A binder for this site, on a bacterial phage integrase SAM-like domain-containing protein, faces a mixed chemical problem. The target's helices display nonpolar side chains among lysines, arginines and acidic residues, so a partner has to cover greasy surface without stranding charges away from water.

Target sequence: MRVPFSAPEGGSILAAYDRLIQENRTPTCFAVKQLLGSASSSRMVLAEFGKYCEKRQQEVGTRITQLTANKYHRLLRYMTEYIRDIYHKEDLPLETIDYAYVDGLNTYMQTAYNCHNNGAVNLLCCLKNFILYAIRNEWIEKIVIFVM

Starting binder, a 73-residue minibinder: SLSLIRSLSLAAQALFYIFLLWRQAKANGEDDDFDIDADDDDAGAFYSDEGFARMYEGTDDAEPVAELLAELA

Predicted starting complex, target first:
């Protein structure tokens, strides 16, 4: 079943299609839908992790200790500086969190802040909890690669 | 291997790499006072090979995750 081309809907789909072609990306139904949805609800790493830190802070005394909450706030500070120093941005889309992001963050924390390996891993476990939280909220999708 | 890690979905790459770093730190005889969060949804599953594999059962990442865990054995 093909989507009919109406003036408002057809225009938005064609614009998304053209953008994907200009970006040398395959214009699948999923990619077009993501562009149309993303225009109204992009989520950013530091913005969302900051909210997550406040959520964890509210859980002190019932789920976690204050020391654990302090780790989340420290990781927020470290990621803010990492993203500025390494990516030259104020924030990044959630989809940027991959192997290279984590590897770079681990190296950055151990060199810029003299974190011992054990201390850096402790903070990365906080990041792991955030990633799982984002997956549960469907902010990050498990993406099937359409081009092999 | 790195190429097998890169075959995972982006979030799975991040989670597996964090798992790998944690596993290495624990194996190095570092102090076992890692503060594992009391978040009951995820903490136990993430911190074992079997639990990590179970997290990806039924997903497209299940097979590469199983192969990566086998490489660690």
């Amino acid at each position: 079943m093909r989507v009919p081309f109406s003036a408002p809907e057809g225009g938005s789909i064609l614009a998304a299609y053209d953008r994907l072609i200009q970006e040398n990306r395959t214009p699948t139904c999923f990619a077009v839908k993501q562009l149309l949805g993303s225009a109204s609800s992009s989520r950013m790493v530091l913005a969302e992790f900051g909210k997550y830190c406040e959520k964890r802070q509210q859980e002190v005394g019932t789920r976690i200790t204050q020391l654990t909450a302090n780790k989340y706030h420290r990781l927020l500070r470290y990621m803010t500086e990492y993203i500025r120093d390494i990516y030259h941005k104020e924030d990044l889309p959630l989809e940027t969190i991959d192997y290279a992001y984590v590897d770079g963050l681990n190296t950055y924390m151990q060199t810029a802040y003299n974190c011992h390996n054990n201390g850096a891993v402790n903070l990365l476990c906080c990041l792991k909890n955030f990633i799982l939280y984002a997956i549960r909220n469907e902010w990050i999708e498990k993406i099937v690669i359409f081009v092999m | 291997s790195l190429s097998l890690i890169r075959s995972l979905s982006l979030a799975a790459q991040a989670l597996f790499y964090i798992f790998l770093l944690w596993r290495q730190a624990k194996a190095n005889g570092e102090d076992d006072d890692f503060d594992i969060d009391a978040d009951d949804d995820d903490a136990g599953a993430f911190y074992s090979d079997e639990g990590f594999a179970r997290m990806y059962e039924g997903t497209d990442d299940a097979e590469p995750v199983a192969e990566l865990l086998a490489e660690l054995a």

All structures and outcomes here are model predictions, and experiments might show something different. Every mutation is in the binder, and each candidate is built on and compared with the baseline, the best design so far.

## Candidate 1

Problem: How does the starting design respond to the loop mutations Asp41Glu/Phe46Met?

Solution: The pair is predicted to destabilize the complex. Position 41 trades a faint contact with target Arg136 for an equally faint one with Arg63. Met46 keeps the phenylalanine's contact with target Lys128 and adds Leu132, but a flexible chain may support the lysine less well than a ring. This candidate alone cannot separate the two effects.

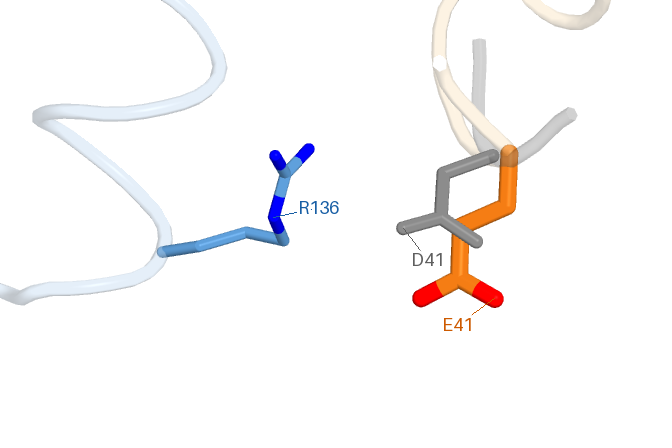
Asp41Glu beside target Arg136, with the old side chain gray, the new one orange and target residues blue. Dashes in these pictures mark polar contacts in a single prediction; the description keeps to bonds found in a majority of the models.

## Candidate 2

Problem: What follows from Leu15Tyr/Phe46Trp, in helix 2 and the loop?

Solution: The modelled interaction gets weaker. Leu15 rests against target Lys128, Ile131 and Leu132, whereas tyrosine loses Ile131. Trp46 finds no partner beyond target Lys128. Either larger ring could fit poorly, and the starting design remains the baseline.

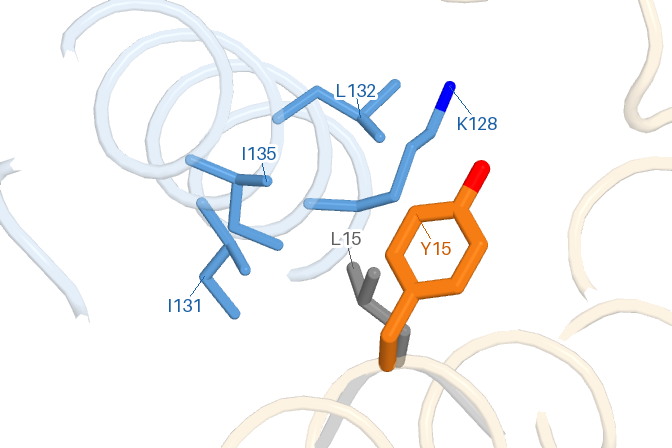
Leu15Tyr with target Lys128, Ile131, Leu132 and Ile135.

## Candidate 3

Problem: What does Phe34Ile do in the loop?

Solution: It is predicted to be tolerated, with no clear gain, and is not kept. Phenylalanine lies against target Asn118 and Asn122, and isoleucine against Val121 and Asn122. The new nonpolar contact plausibly makes up for the one lost.

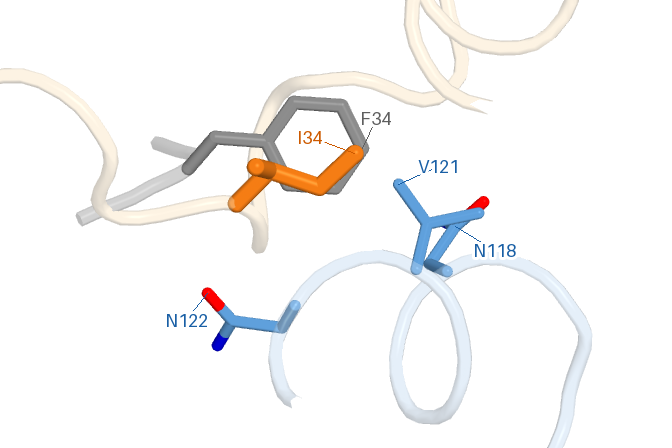
Phe34Ile with target Asn118, Val121 and Asn122.

## Candidate 4

Problem: How does Ala14Gly/Asp60Gly, in helix 2 and a later loop, compare with the baseline?

Solution: It is inferior by the score. Ala14 nestles against target Ile97 and Asp98, while glycine only grazes Asp98, Tyr99 and Val102. Binder Trp22 also leaves target Val121. Position 60 goes from no lasting contact to brushing target Ile145. Losing a packed methyl group and loosening the helix is a likely cost, although the second glycine may contribute.

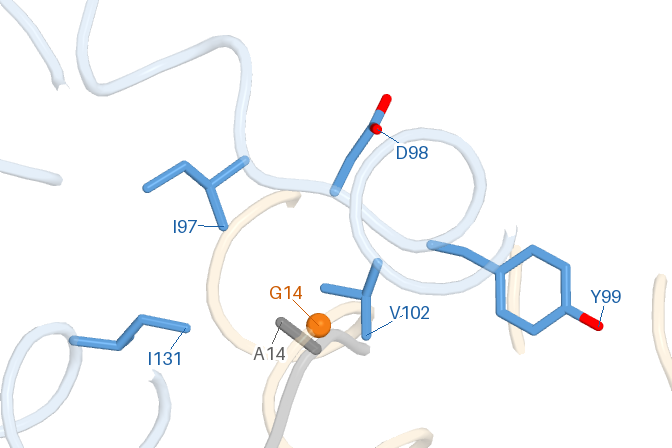
Ala14Gly with target Ile97, Asp98, Tyr99 and Val102.

## Candidate 5

Problem: What happens with Asp41Glu alone?

Solution: It is predicted to stabilize the complex and enters the baseline. Aspartate hardly reaches target Arg136. Glutamate, one methylene longer, forms a salt bridge with it, hydrogen-bonds to target Tyr52, makes backbone hydrogen bonds with Asn129 and Arg136, and packs against Asn129, Leu132 and Tyr133. Binder Asp39, Met55 and Thr59 gain contacts with target Arg63, Leu132 and Ile143, respectively.

The charge is unchanged, so reach probably matters. The result also points to Phe46Met as the liability in candidate 1, where Glu41 does not settle into these contacts.

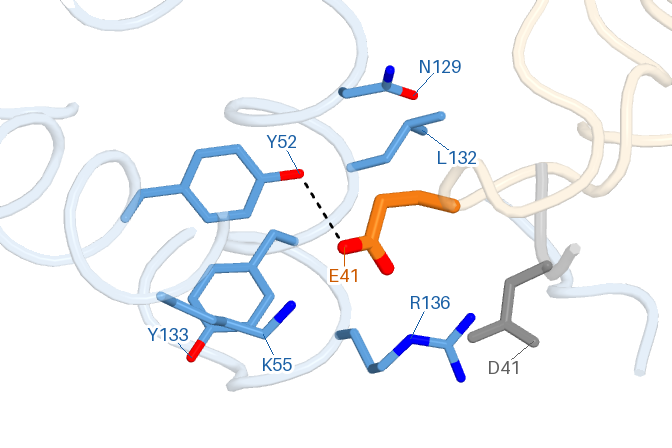
Asp41Glu with target Tyr52, Asn129, Leu132, Tyr133 and Arg136.

## Candidate 6

Problem: What is the effect of Ile18Leu, which exchanges isomers in helix 2?

Solution: The candidate is expected to be a much weaker binder. Ile18 fits among target Val102, Leu124, Leu127 and Lys128, and leucine misses Leu127. Binder Leu2, Leu15 and Leu21 also lose their packing on target Tyr99, Lys128 and Asn106, respectively, despite new polar contacts from binder Tyr17 and Asp42. Moving the side chain's branch point seems to unsettle the surrounding fit, so Ile18 stays.

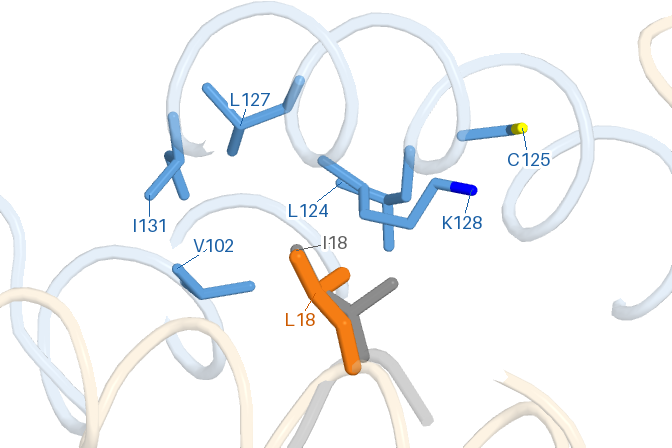
Ile18Leu with target Val102, Leu124, Leu127 and Lys128.

## Candidate 7

Problem: How does Leu10Tyr/Glu41Val, in helix 2 and the loop, fare?

Solution: The modelled interaction is essentially unchanged, and so is the baseline. Tyr10 meets target Asp98 as leucine does. Val41 gives up the glutamate's polar bonds and retains only packing on target Leu132. Binder Asp40 gains a salt bridge with target Lys55 but approaches the like-charged Glu59, and some packing elsewhere is lost. Gains and losses may cancel, but Glu41's bonds appear dispensable in this combination.

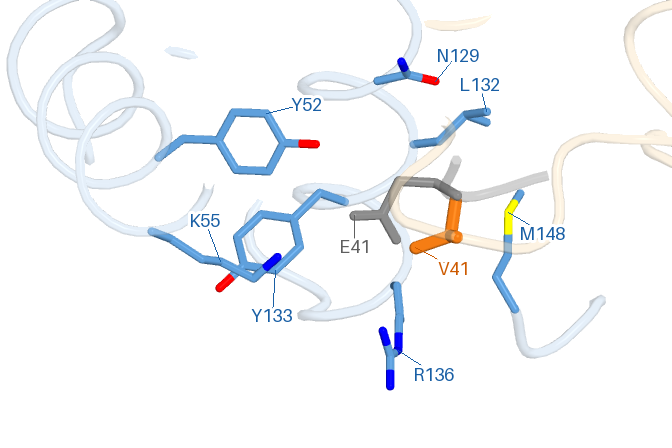
Glu41Val with target Tyr52, Asn129, Leu132, Tyr133 and Arg136.

## Candidate 8

Problem: What comes of Leu21Asp in helix 2?

Solution: It is predicted to be severely damaging and is dropped. Leu21 lies against target Asn106, but the mutant cannot be placed reliably, so its contacts are unknown. Aspartate is costly to shield from water and is a poor helix former, and either property could be responsible.

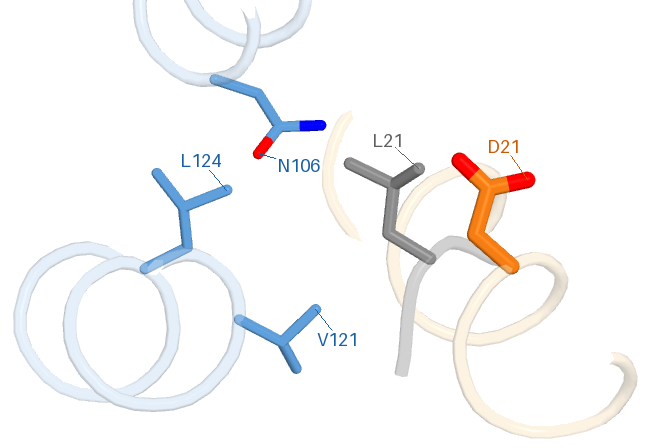
Leu21Asp with target Asn106, Val121 and Leu124.

## Candidate 9

Problem: How does helix 2 take Leu15Arg?

Solution: The modelled interaction gets far weaker, and Leu15 stays. Arginine loses target Ile131 and only skims Lys128 and Leu132. The binder shifts, forming new contacts elsewhere but losing packing on target Asp98 and Tyr99. A positive charge beside a lysine and nonpolar side chains is probably unwelcome. Tyrosine also misses Ile131, which suggests that leucine's shape suits this patch.

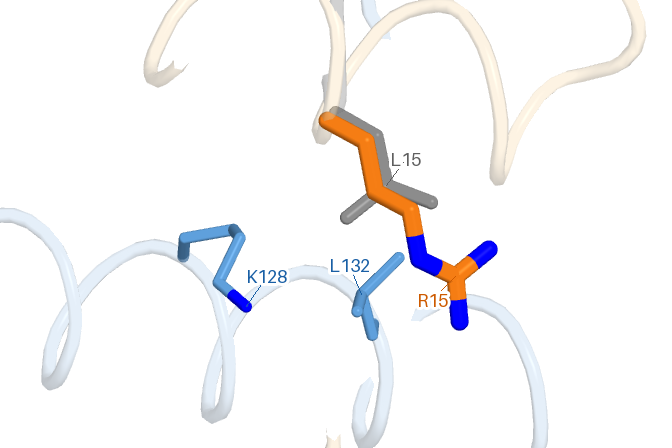
Leu15Arg with target Lys128 and Leu132, the old binder overlaid on the new pose.

## Candidate 10

Problem: What results from the loop mutations Glu30Tyr/Tyr47Phe?

Solution: Together they are predicted to destabilize the complex greatly, and neither is kept. Tyr30 replaces a hydrogen bond to target Asn117 with packing and a backbone hydrogen bond at Asn118. Phe47 still touches target Cys125 but lacks the hydroxyl to bond with Lys128. Hydrogen bonds from binder Asp35 to target Thr68 and binder Glu41 to target Tyr52 also disappear. The loop's polar network seems disturbed, though neither mutation can be singled out.

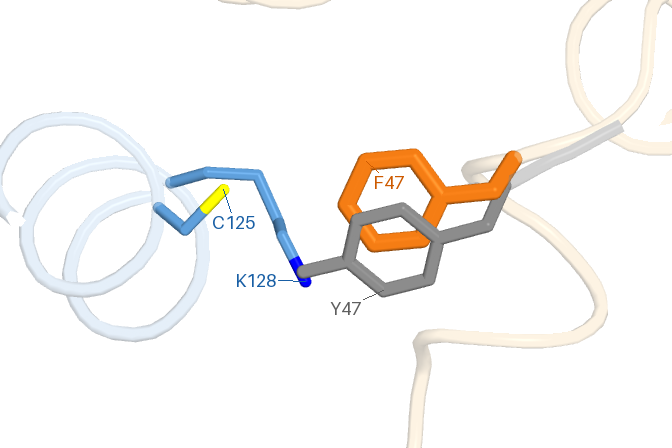
Tyr47Phe with target Cys125 and Lys128.

## Candidate 11

Problem: What does removing a hydroxyl in helix 3 through Tyr56Phe do?

Solution: The candidate is superior by the score and becomes the baseline. Tyrosine packs against target Val144, whereas phenylalanine makes only glancing contact. The contacts do not explain the gain.

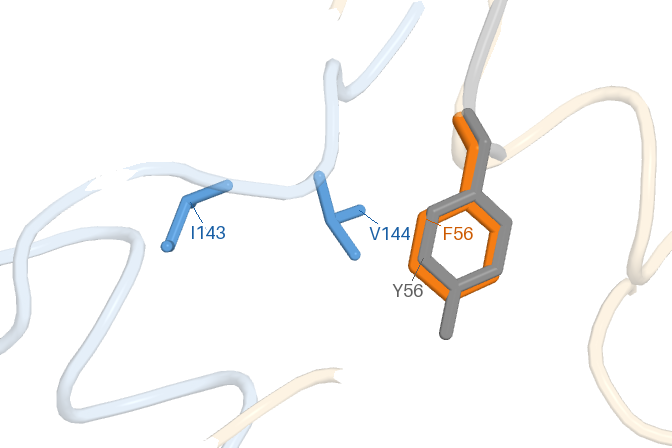
Tyr56Phe with target Ile143 and Val144.

## Candidate 12

Problem: How does Ile18Leu behave with Phe56 in place?

Solution: It is again predicted to be very damaging and is discarded. Leucine misses target Leu127, and binder Leu2, Leu15 and Leu21 lose the same packing as before. A new contact between binder Asp40 and target Asn129 does not compensate. The repeat supports the inference that this pocket selects for shape as well as hydrophobicity.

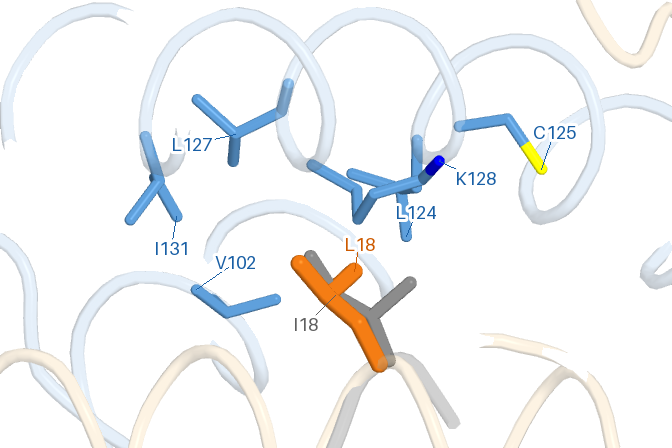
Ile18Leu on the Phe56 baseline, with target Val102, Leu124, Leu127 and Lys128.

## Candidate 13

Problem: What is the consequence of Glu41Tyr in the loop?

Solution: The score shows no real difference, so Glu41 stays. Tyrosine gives up the salt bridge and hydrogen bonds but packs on target Leu132, Tyr133 and Arg136. Glutamate, valine and tyrosine all reach Leu132, unlike the original aspartate, so covering that surface may matter more than charge.

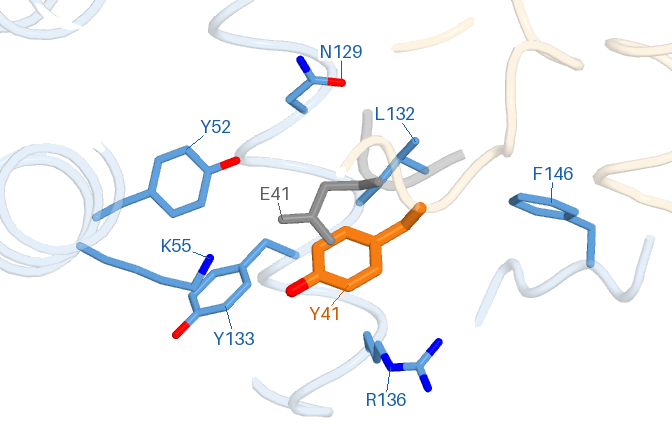
Glu41Tyr with target Tyr52, Leu132, Tyr133 and Arg136.

## Candidate 14

Problem: Where does Ala14Arg/Glu30Thr, in helix 2 and the loop, leave the design?

Solution: It is expected to be a far weaker binder and is set aside. In the baseline, Ala14 sits against target Ile97 and Asp98, and Glu30 against target Asn118. The mutant has no trustworthy placement. Arginine may be too bulky for the alanine's space, but both candidates that replace Glu30 fare badly, so the cause stays open.

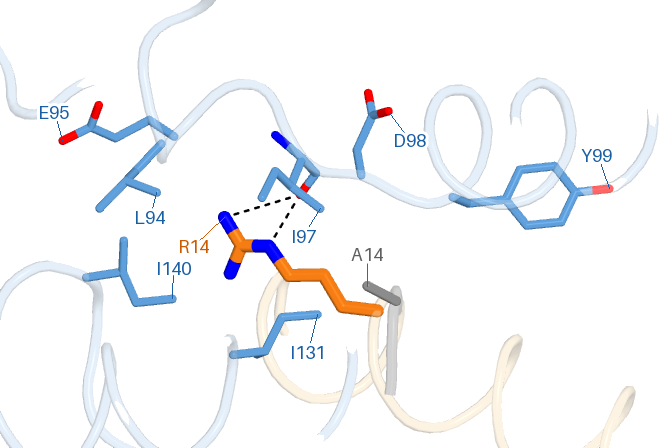
Ala14Arg with target Ile97, Asp98, Tyr99 and Ile131.

## Candidate 15

Problem: How does Tyr17Asn in helix 2 affect the complex?

Solution: The mutation is predicted to be neutral and is not adopted. Tyr17 packs on target Tyr99, Val102 and Asp103 and hydrogen-bonds to Asp103. Asparagine loses Asp103, but keeps the other packing and bonds to the backbone of Tyr99. The ring appears to be optional.

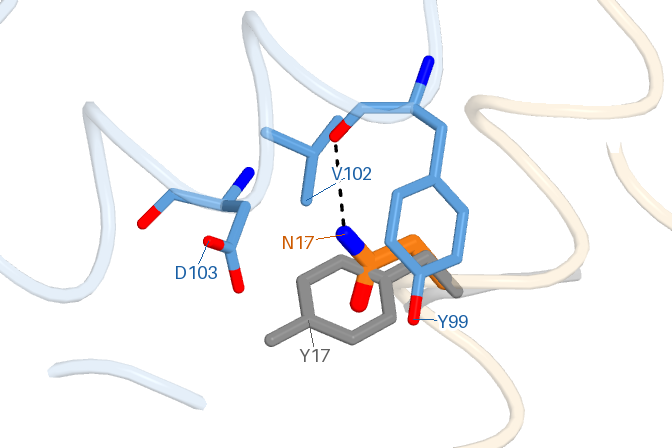
Tyr17Asn with target Tyr99, Val102 and Asp103.

## Candidate 16

Problem: What do the helix 2 mutations Leu10Pro/Tyr17Lys produce?

Solution: The modelled interaction gets stronger, and both join the baseline. Lys17 preserves the tyrosine's packing and replaces its hydrogen bond to target Asp103 with a salt bridge. Pro10 trades packing on target Asp98 for light contact with Glu95, Ile97, Asp98 and Tyr99. Binder Leu2 and Met55 lose some contacts. The charge pair is an appealing explanation, but proline near the start of a helix may also help, and neither mutation is tested alone.

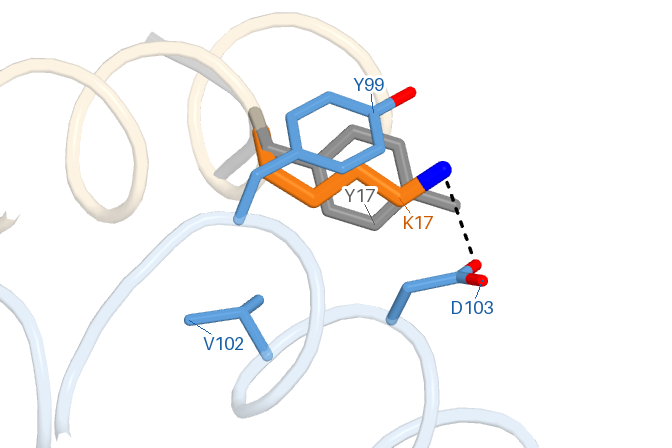
Tyr17Lys with target Tyr99, Val102 and Asp103.

## Candidate 17

Problem: What does Pro64Val in helix 4 change?

Solution: It is predicted to be tolerated without benefit, so Pro64 stays. Neither side chain makes lasting contact with the target, which probably accounts for the indifference.

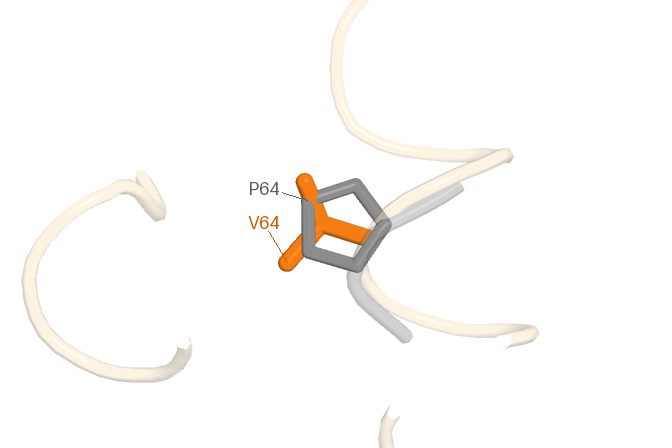
Pro64Val, with no target residue near enough to draw.

## The resulting design

Candidate 16 is the best overall, carrying Leu10Pro/Tyr17Lys/Asp41Glu/Tyr56Phe. It is expected to be a much stronger binder than the starting design, and its interface is modelled with confidence.

Final sequence: SLSLIRSLSPAAQALFKIFLLWRQAKANGEDDDFDIDADDEDAGAFYSDEGFARMFEGTDDAEPVAELLAELA

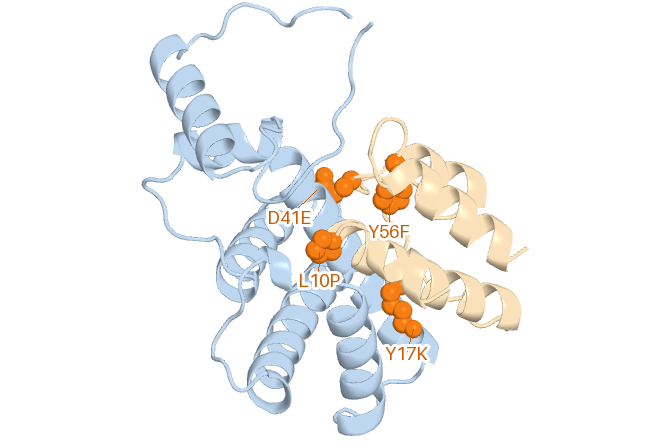
The final complex, with the target pale blue, the binder pale orange and the mutated side chains as orange spheres.

## What the target wants

The predictions favor a closely fitted nonpolar face on binder helix 2. That means isoleucine at 18 against target Val102, Leu124, Leu127 and Lys128, leucine at 15 against target Ile131 and Leu132, and leucine at 21 against target Asn106. Alanine is the safest choice at 14. Position 17 is more permissive, and lysine facing target Asp103 is favored in combination with Pro10.

In the loop, the predictions favor a side chain at 41 that reaches target Leu132, with glutamate adding a salt bridge to Arg136. Binder Asp35, Asp39, Asp40 and Asp42 pair with target lysines and arginines, although their individual worth is untested. Phe46, Tyr47 and Glu30 are best retained, on evidence from paired mutations. Position 34 accepts phenylalanine or isoleucine, and phenylalanine outperforms tyrosine at 56 for unclear reasons.

The clearest things to avoid, by these predictions, are arginine at 15, aspartate at 21 and even the seemingly conservative leucine at 18.